Side-chain swaps in a minibinder against a DNA polymerase V subunit

The target was the autoproteolytic subunit of the error-prone translesion DNA polymerase V from Muribaculaceae. Its site combined strands, a short helical stretch and several loops, which faced the first and third helices and the N-terminal loop of a 93-residue minibinder. Every structure and outcome here was computed, and none was measured in an experiment.

Target sequence: MDSTLQLTFYAADTSSHLFRPISESTIRAGFPSPGQDDVNSSIDLNKYLIKHPAATFFARVEGLSMSGEGIDEGDLLIIDRSLNPENGDLAVCSIDGDFTLKRIQILYGGKIRLIPSNPEFKPIDISADDEFSIWGIVTATIKQNRRPRKF

Starting binder: SPRRRLEIEPVGSYYDSAEDVEEFVDEFVEIFAEIRGISESELRDVRDEAIRKAEEIFADGDLDDEERQRAALRVIFEAMDAAQRVAARLAAQ

This is the structural model for those sequences.
């Protein structure tokens, strides 16, 4: 399952700006919402989600489910290729020429361990002999919940 | 175990000339260097190689428009790969 991940990439277009109001209050399931006074600011989703446009790509998840990370077919990933990897990042990785999506763990001495989305699989320790690279950091996942979800 | 390679398809980008690729790469290099805390001079060879390849692509009269766009995007991704390798090498020192 993890070895068959397929991604279709899209470049970010941030040439237009669209500010919309955002509530500063937390909405809790099963609890009445606060009143209108919580809408005191606005948000441009491009600015919010895309910190480095020249380094950011969108990717559609196809043919593979990453349900252990809450990522399913049809979801849109936002991937930043400029970020320095940090412990706990979700990353698109290359191992011996094969790409995969894994949660990364950075251990003492900078040793890297890959945590699979399915907990039934063992973590993968990266050795100096592996052709390994972190292709990019997944900074957000956009899940569209309206039926149908496919375009 | 056998695996399919990650397939990267160009979408939403269009490059009319080698200069468009150069502008993209220059913006990437500036952002990348700032985030990684390295000098832009450490990425000079990455930048120059990307520009050289872009100039070759846009001078190649045998490429159709789709082939040219794929080649331009491949140059950009290769430059990003190379920049990441530079940063990794410097961090290991």
């Amino acid at each position: 399952m993890d070895s068959t991940l397929q991604l279709t990439f899209y470049a970010a277009d941030t040439s237009s700006h669209l500010f919309r109001p955002i509530s500063e209050s937390t909405i809790r399931a099963g609890f009445p919402s606060p009143g209108q006074d919580d809408v005191n600011s606005s948000i441009d989703l491009n600015k919010y989600l895309i910190k480095h446009p020249a380094a950011t790509f969108f990717a559609r998840v196809e043919g593979l489910s990453m349900s252990g990370e809450g990522i399913d077919e049809g979801d849109l990933l936002i991937i930043d290729r400029s970020l320095n990897p940090e412990n706990g990042d979700l990353a698109v990785c290359s191992i011996d020429g094969d790409f995969t999506l894994k949660r990364i763990q950075i251990l003492y001495g900078g040793k890297i361990r890959l945590i699979p989305s399915n907990p039934e699989f063992k973590p993968i320790d990266i050795s100096a002999d592996d052709e390994f690279s972190i292709w990019g950091i997944v900074t957000a996942t956009i899940k569209q919940n309206r039926r149908p979800r496919k375009f | 175990s056998p695996r399919r390679r990650l397939e990267i398809e160009p979408v939403g980008s269009y490059y009319d000339s080698a200069e468009d690729v150069e502008e993209f790469v220059d913006e990437f290099v500036e952002i990348f260097a700032e985030i990684r805390g390295i000098s832009e001079s450490e990425l000079r060879d990455v930048r120059d190689e990307a520009i050289r390849k872009a100039e070759e692509i846009f001078a190649d009269g045998d490429l159709d428009d789709e082939e040219r766009q794929r080649a331009a995007l491949r140059v950009i991704f290769e430059a990003m790969d190379a920049a990441q390798r530079v940063a990794a090498r410097l961090a290991a020192q």

The first design was I8G+F77G+Q84R. In the starting binder, I8 grazed target F9, F77 lay against target F57 and W135, and Q84 hydrogen-bonded to target R81 and W135. Predicted affinity was far lower, with no reliable placement of the binder. Lost packing or an arginine facing target R81 could have been responsible.

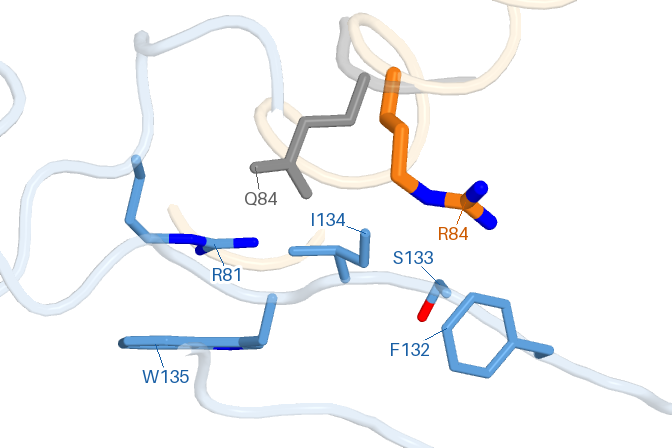
Q84R near target R81 and W135, with the old side chain in gray, the new one in orange and target residues in blue. Throughout, dashed lines are the polar contacts of just the one model drawn; the text counts only contacts that most of the models share.

A79F+D81T+Q84R also came from the start. Binder A79 had no lasting contact, D81 formed a salt bridge with target R81, and Q84 hydrogen-bonded to that same arginine. The design came out far behind in the prediction, and its position was uncertain. Removing a negative charge and adding a positive one beside an arginine probably turned attraction into repulsion.

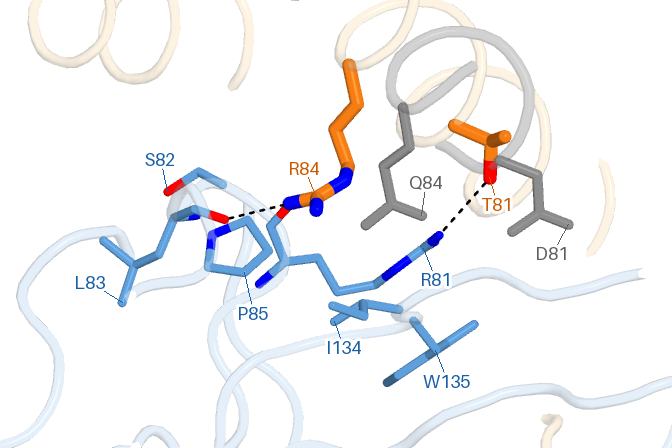
Q84R and D81T beside target R81, S82 and W135.

In E7L+E9R+D81A, the swaps replaced binder E7, hydrogen-bonded to target Q6, along with E9, which brushed target T8 and F9, and the salt-bridging D81. They were predicted to destabilize the complex greatly, and no dependable arrangement emerged. The missing salt bridge was again a suspect, although three acidic groups had gone together.

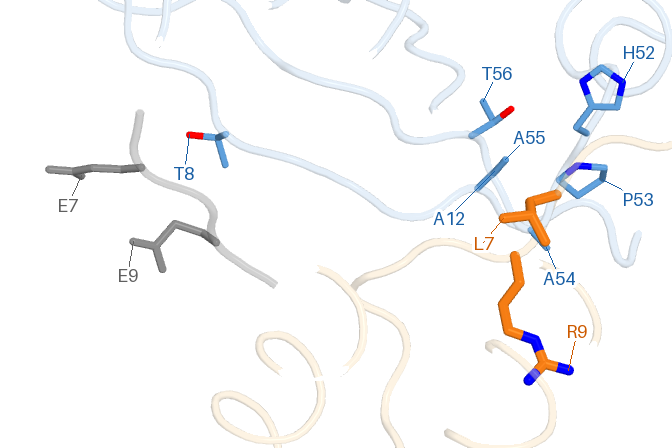
E7L and E9R on the earlier pose, with target T8, H52 and A54.

Next came E27D+F77V. Binder E27 had rested on target A54, and F77 on target F57 and W135. The modelled interface improved, and this became the running best. D27 only skimmed A54, while V77 kept F57. Binder L6, I8 and I35 gained packing on target W135, F57 and L83, respectively. Smaller side chains may have let the binder settle closer, but neither swap was tested alone.

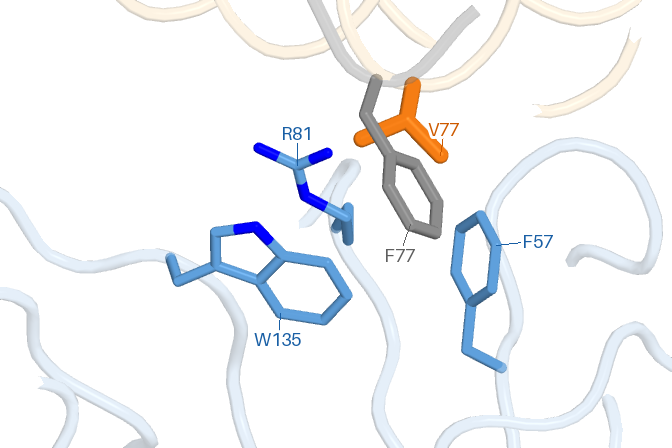
F77V among target F57, R81 and W135.

R4M+F24Q+V77N was built on that design. Binder R4 had lightly touched target L5, Q6, G97 and F99, while F24 sat on target A54 and V77 on target F57. Predicted affinity was higher, so these swaps joined E27D in the running best. M4 merely grazed target L64 and F99. Q24 kept the packing on A54 and hydrogen-bonded to its backbone, and N77 kept F57 while hydrogen-bonding to target R81. Binder F28 traded target A54 for S82. The amides plausibly helped by satisfying polar groups without giving up packing.

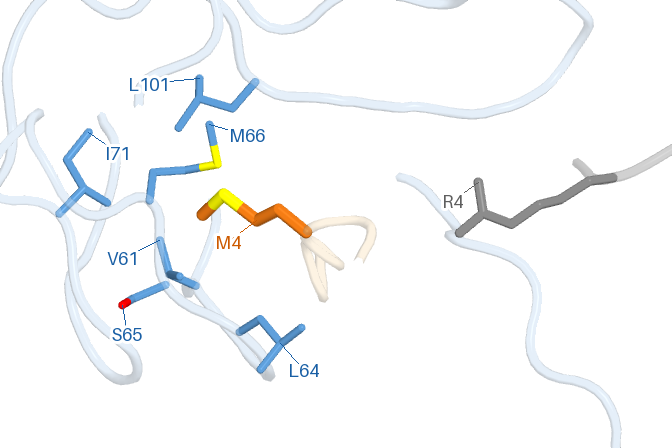
R4M near target V61, L64 and M66.

M4W+I35S altered the lightly engaged binder M4 and also I35, which packed against target H52, S82 and L83. The prediction was about level, and the running best stayed. The binder shifted, W4 found no steady partner, and S35 hydrogen-bonded to the backbone of target S82 and N84. Those bonds may have offset lost packing, including that of binder V11 on target Y10.

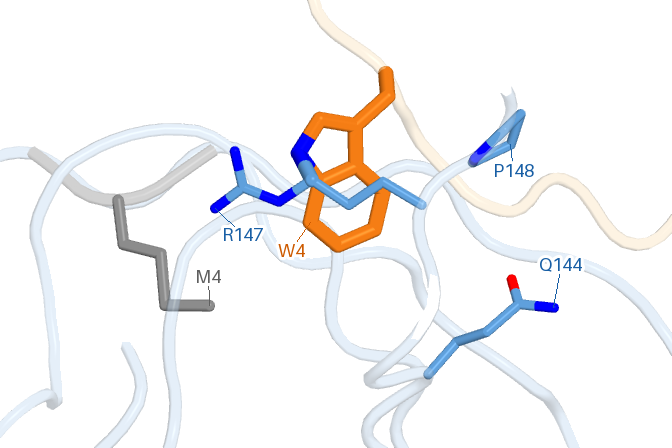
M4W with target Q144, R147 and P148.

With L6F+L73F+N77D, the changes fell on binder L6 and L73, which just reached target Q6 and F57, respectively, and on N77, the partner of target F57 and R81. This design was far inferior by the score and could not be placed with confidence. Aspartate might seem suited to an arginine, but burying its charge against F57 could have been costly, as could fitting in two new rings.

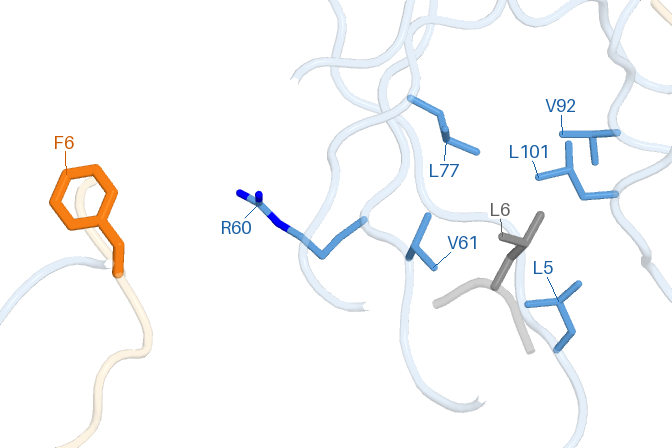
L6F on the earlier pose, near target L5, V61 and L77.

I8L+P10G lay in the binder's loop, where I8 leaned on target F9 and P10 made no regular contact. Predicted affinity hardly moved, and neither swap was kept. L8 still packed against F9 and G10 brushed it, suggesting that a similar aliphatic side chain could serve at position 8.

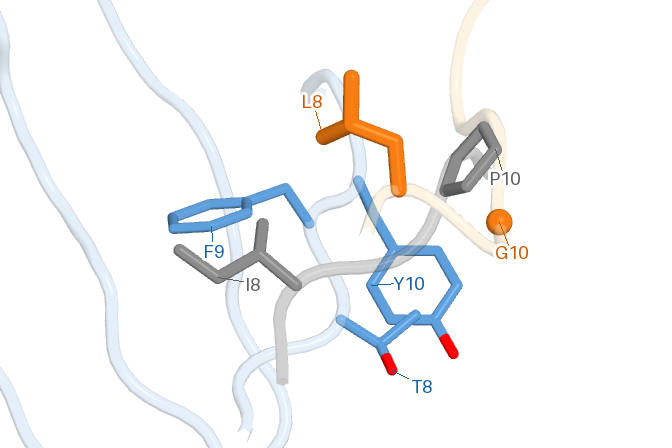
I8L and P10G alongside target T8, F9 and Y10.

V11P+N77G replaced binder V11, which lay on target Y10, and N77, which engaged target F57 and R81. The pair came out behind in the prediction. P11 had no stable contact, and G77 retained only the hydrogen bond from its backbone to R81. Losing either side chain's contacts could have explained the decline.

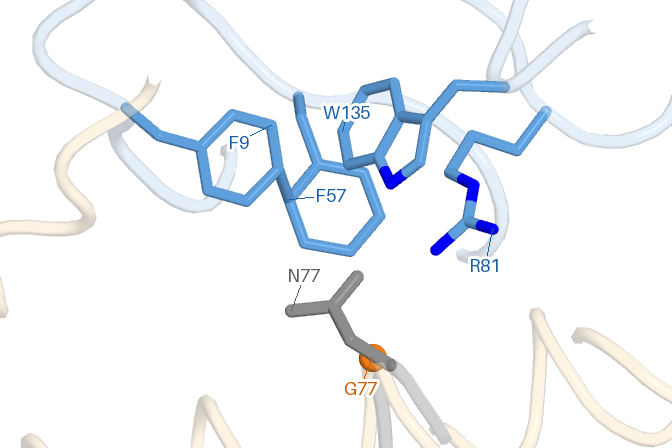
N77G amid target F9, F57, R81 and W135.

M4Y+R5N+S13I changed binder residues with only glancing contacts: M4 with target L64 and F99, R5 with E62, and S13 with A11. By the score it roughly tied the running best, which remained in place. In a shifted pose, I13 packed along target A11, A12 and D13, while Y4 and N5 held nothing consistently. The new packing brought no evident net gain.

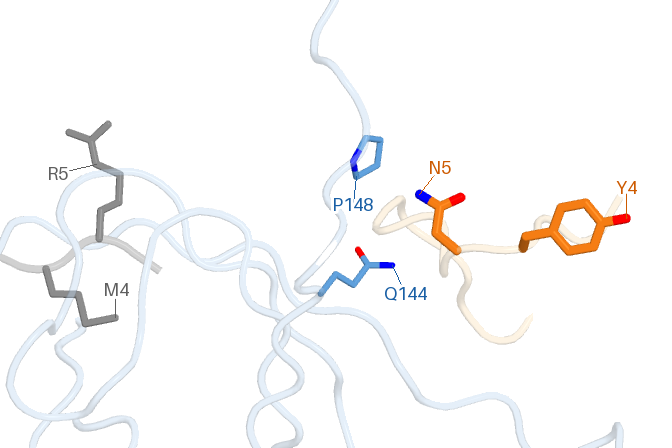
M4Y and R5N with target Q144 and P148.

V11L+S13L addressed the same loop, where binder V11 met target Y10 and S13 grazed target A11. The modelled interface was about as good as before, and the swaps were not carried forward. The binder moved, putting L11 on target F58 and L13 on target A11 and D13, while binder E7 hydrogen-bonded to Y10. The loop apparently had several comparable ways to lie.

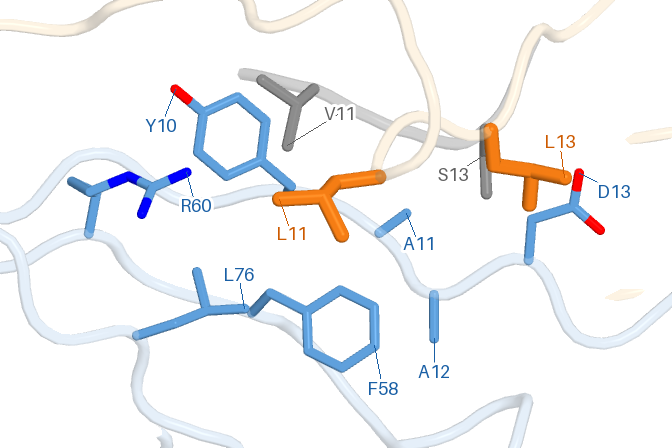
V11L and S13L near target Y10, A11, D13 and F58.

In I8N+D81V, the outgoing binder residues were I8, packed against target F9, and D81, paired with target R81. Predicted affinity was much lower, and no trustworthy pose was found. Every design that replaced D81 had fared this way, which pointed to the salt bridge without isolating it.

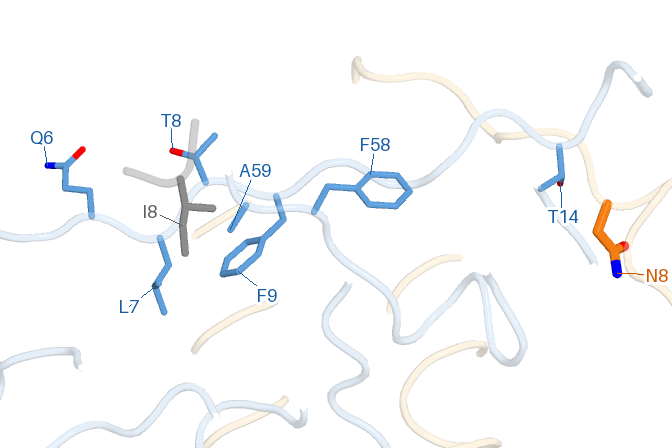
I8N on the earlier pose, beside target T8, F9 and F58.

M4R+F28L restored the binder's original arginine where M4 skimmed target L64 and F99, and changed F28, which sat against target A55 and S82. The modelled interface deteriorated sharply. R4 and L28 scarcely reached target Q6 and A54, respectively, although binder M80 gained target A55. Leucine probably failed to fill the ring's space, though the arginine may have contributed.

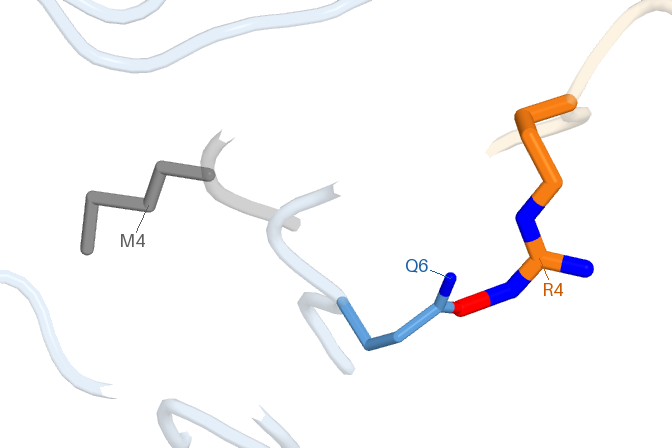
M4R next to target Q6.

L6R+E7K involved binder L6, in slight contact with target Q6, and E7, close to the like charge of target E62. The swaps were predicted to destabilize the complex severely, leaving the binder's position unresolved. Local charge alone would have favored the lysine, so the known contacts did not explain this result.

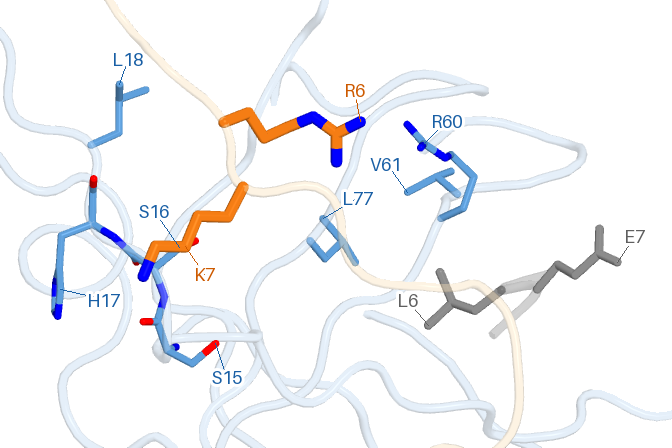
L6R and E7K on the earlier pose, with target H17, L18 and R60.

F28W+L73I changed binder F28, seated on target A55 and S82, and L73, at the edge of target F57. It finished far behind in the prediction. W28 packed on target A54 and A55, and I73 had no persistent contact. Binder Q24 lost its hydrogen bond to A54, although binder M4 gained packing on target L5 and E7 a backbone hydrogen bond with target F9. The larger ring may have disturbed the seating of the first helix.

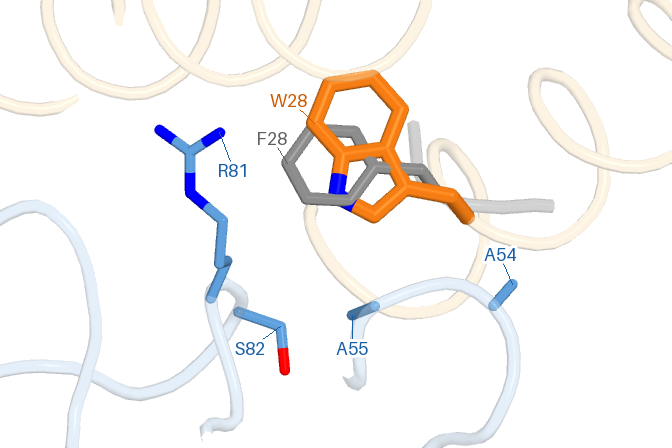
F28W among target A54, A55, R81 and S82.

The best design overall carried R4M+F24Q+E27D+F77N. It was far superior to the start by the score, and its interface was predicted with confidence.

Its sequence: SPRMRLEIEPVGSYYDSAEDVEEQVDDFVEIFAEIRGISESELRDVRDEAIRKAEEIFADGDLDDEERQRAALRVINEAMDAAQRVAARLAAQ

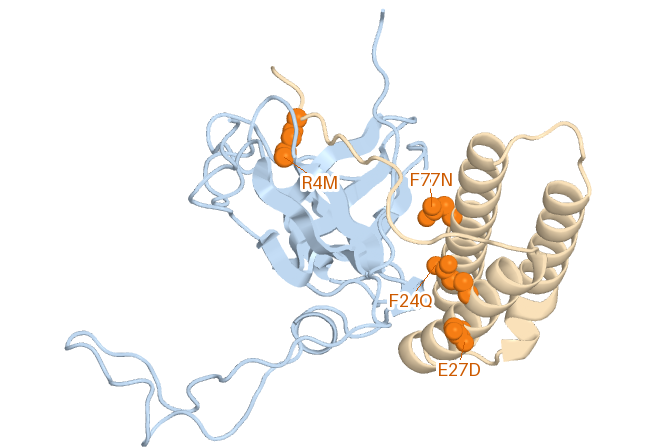
The whole complex, with the target in pale blue, the binder in pale orange and side chains differing from the start as orange spheres.

The predictions favored a binder that surrounded target R81 with polar partners: an acid at binder position 81 and amides at 77 and 84, with N77 and M80 also covering target F57. On the first helix, they favored glutamine at 24 for the backbone of target A54, and phenylalanine at 28 against target A55 and S82. Binder I31, F32, I35 and R36 covered target H52 and the loop from S82 to N84, while binder R3 paired with target D98.

The binder's loop was more tolerant at positions 4, 10 and 13, and aliphatic residues suited 8 and 11. Because swaps always came in groups, the things to avoid remained inferences: removing the acid at binder position 81, putting arginine at 84, using glycine or aspartate at 77, resizing the side chain at 28, or making both 6 and 7 positive.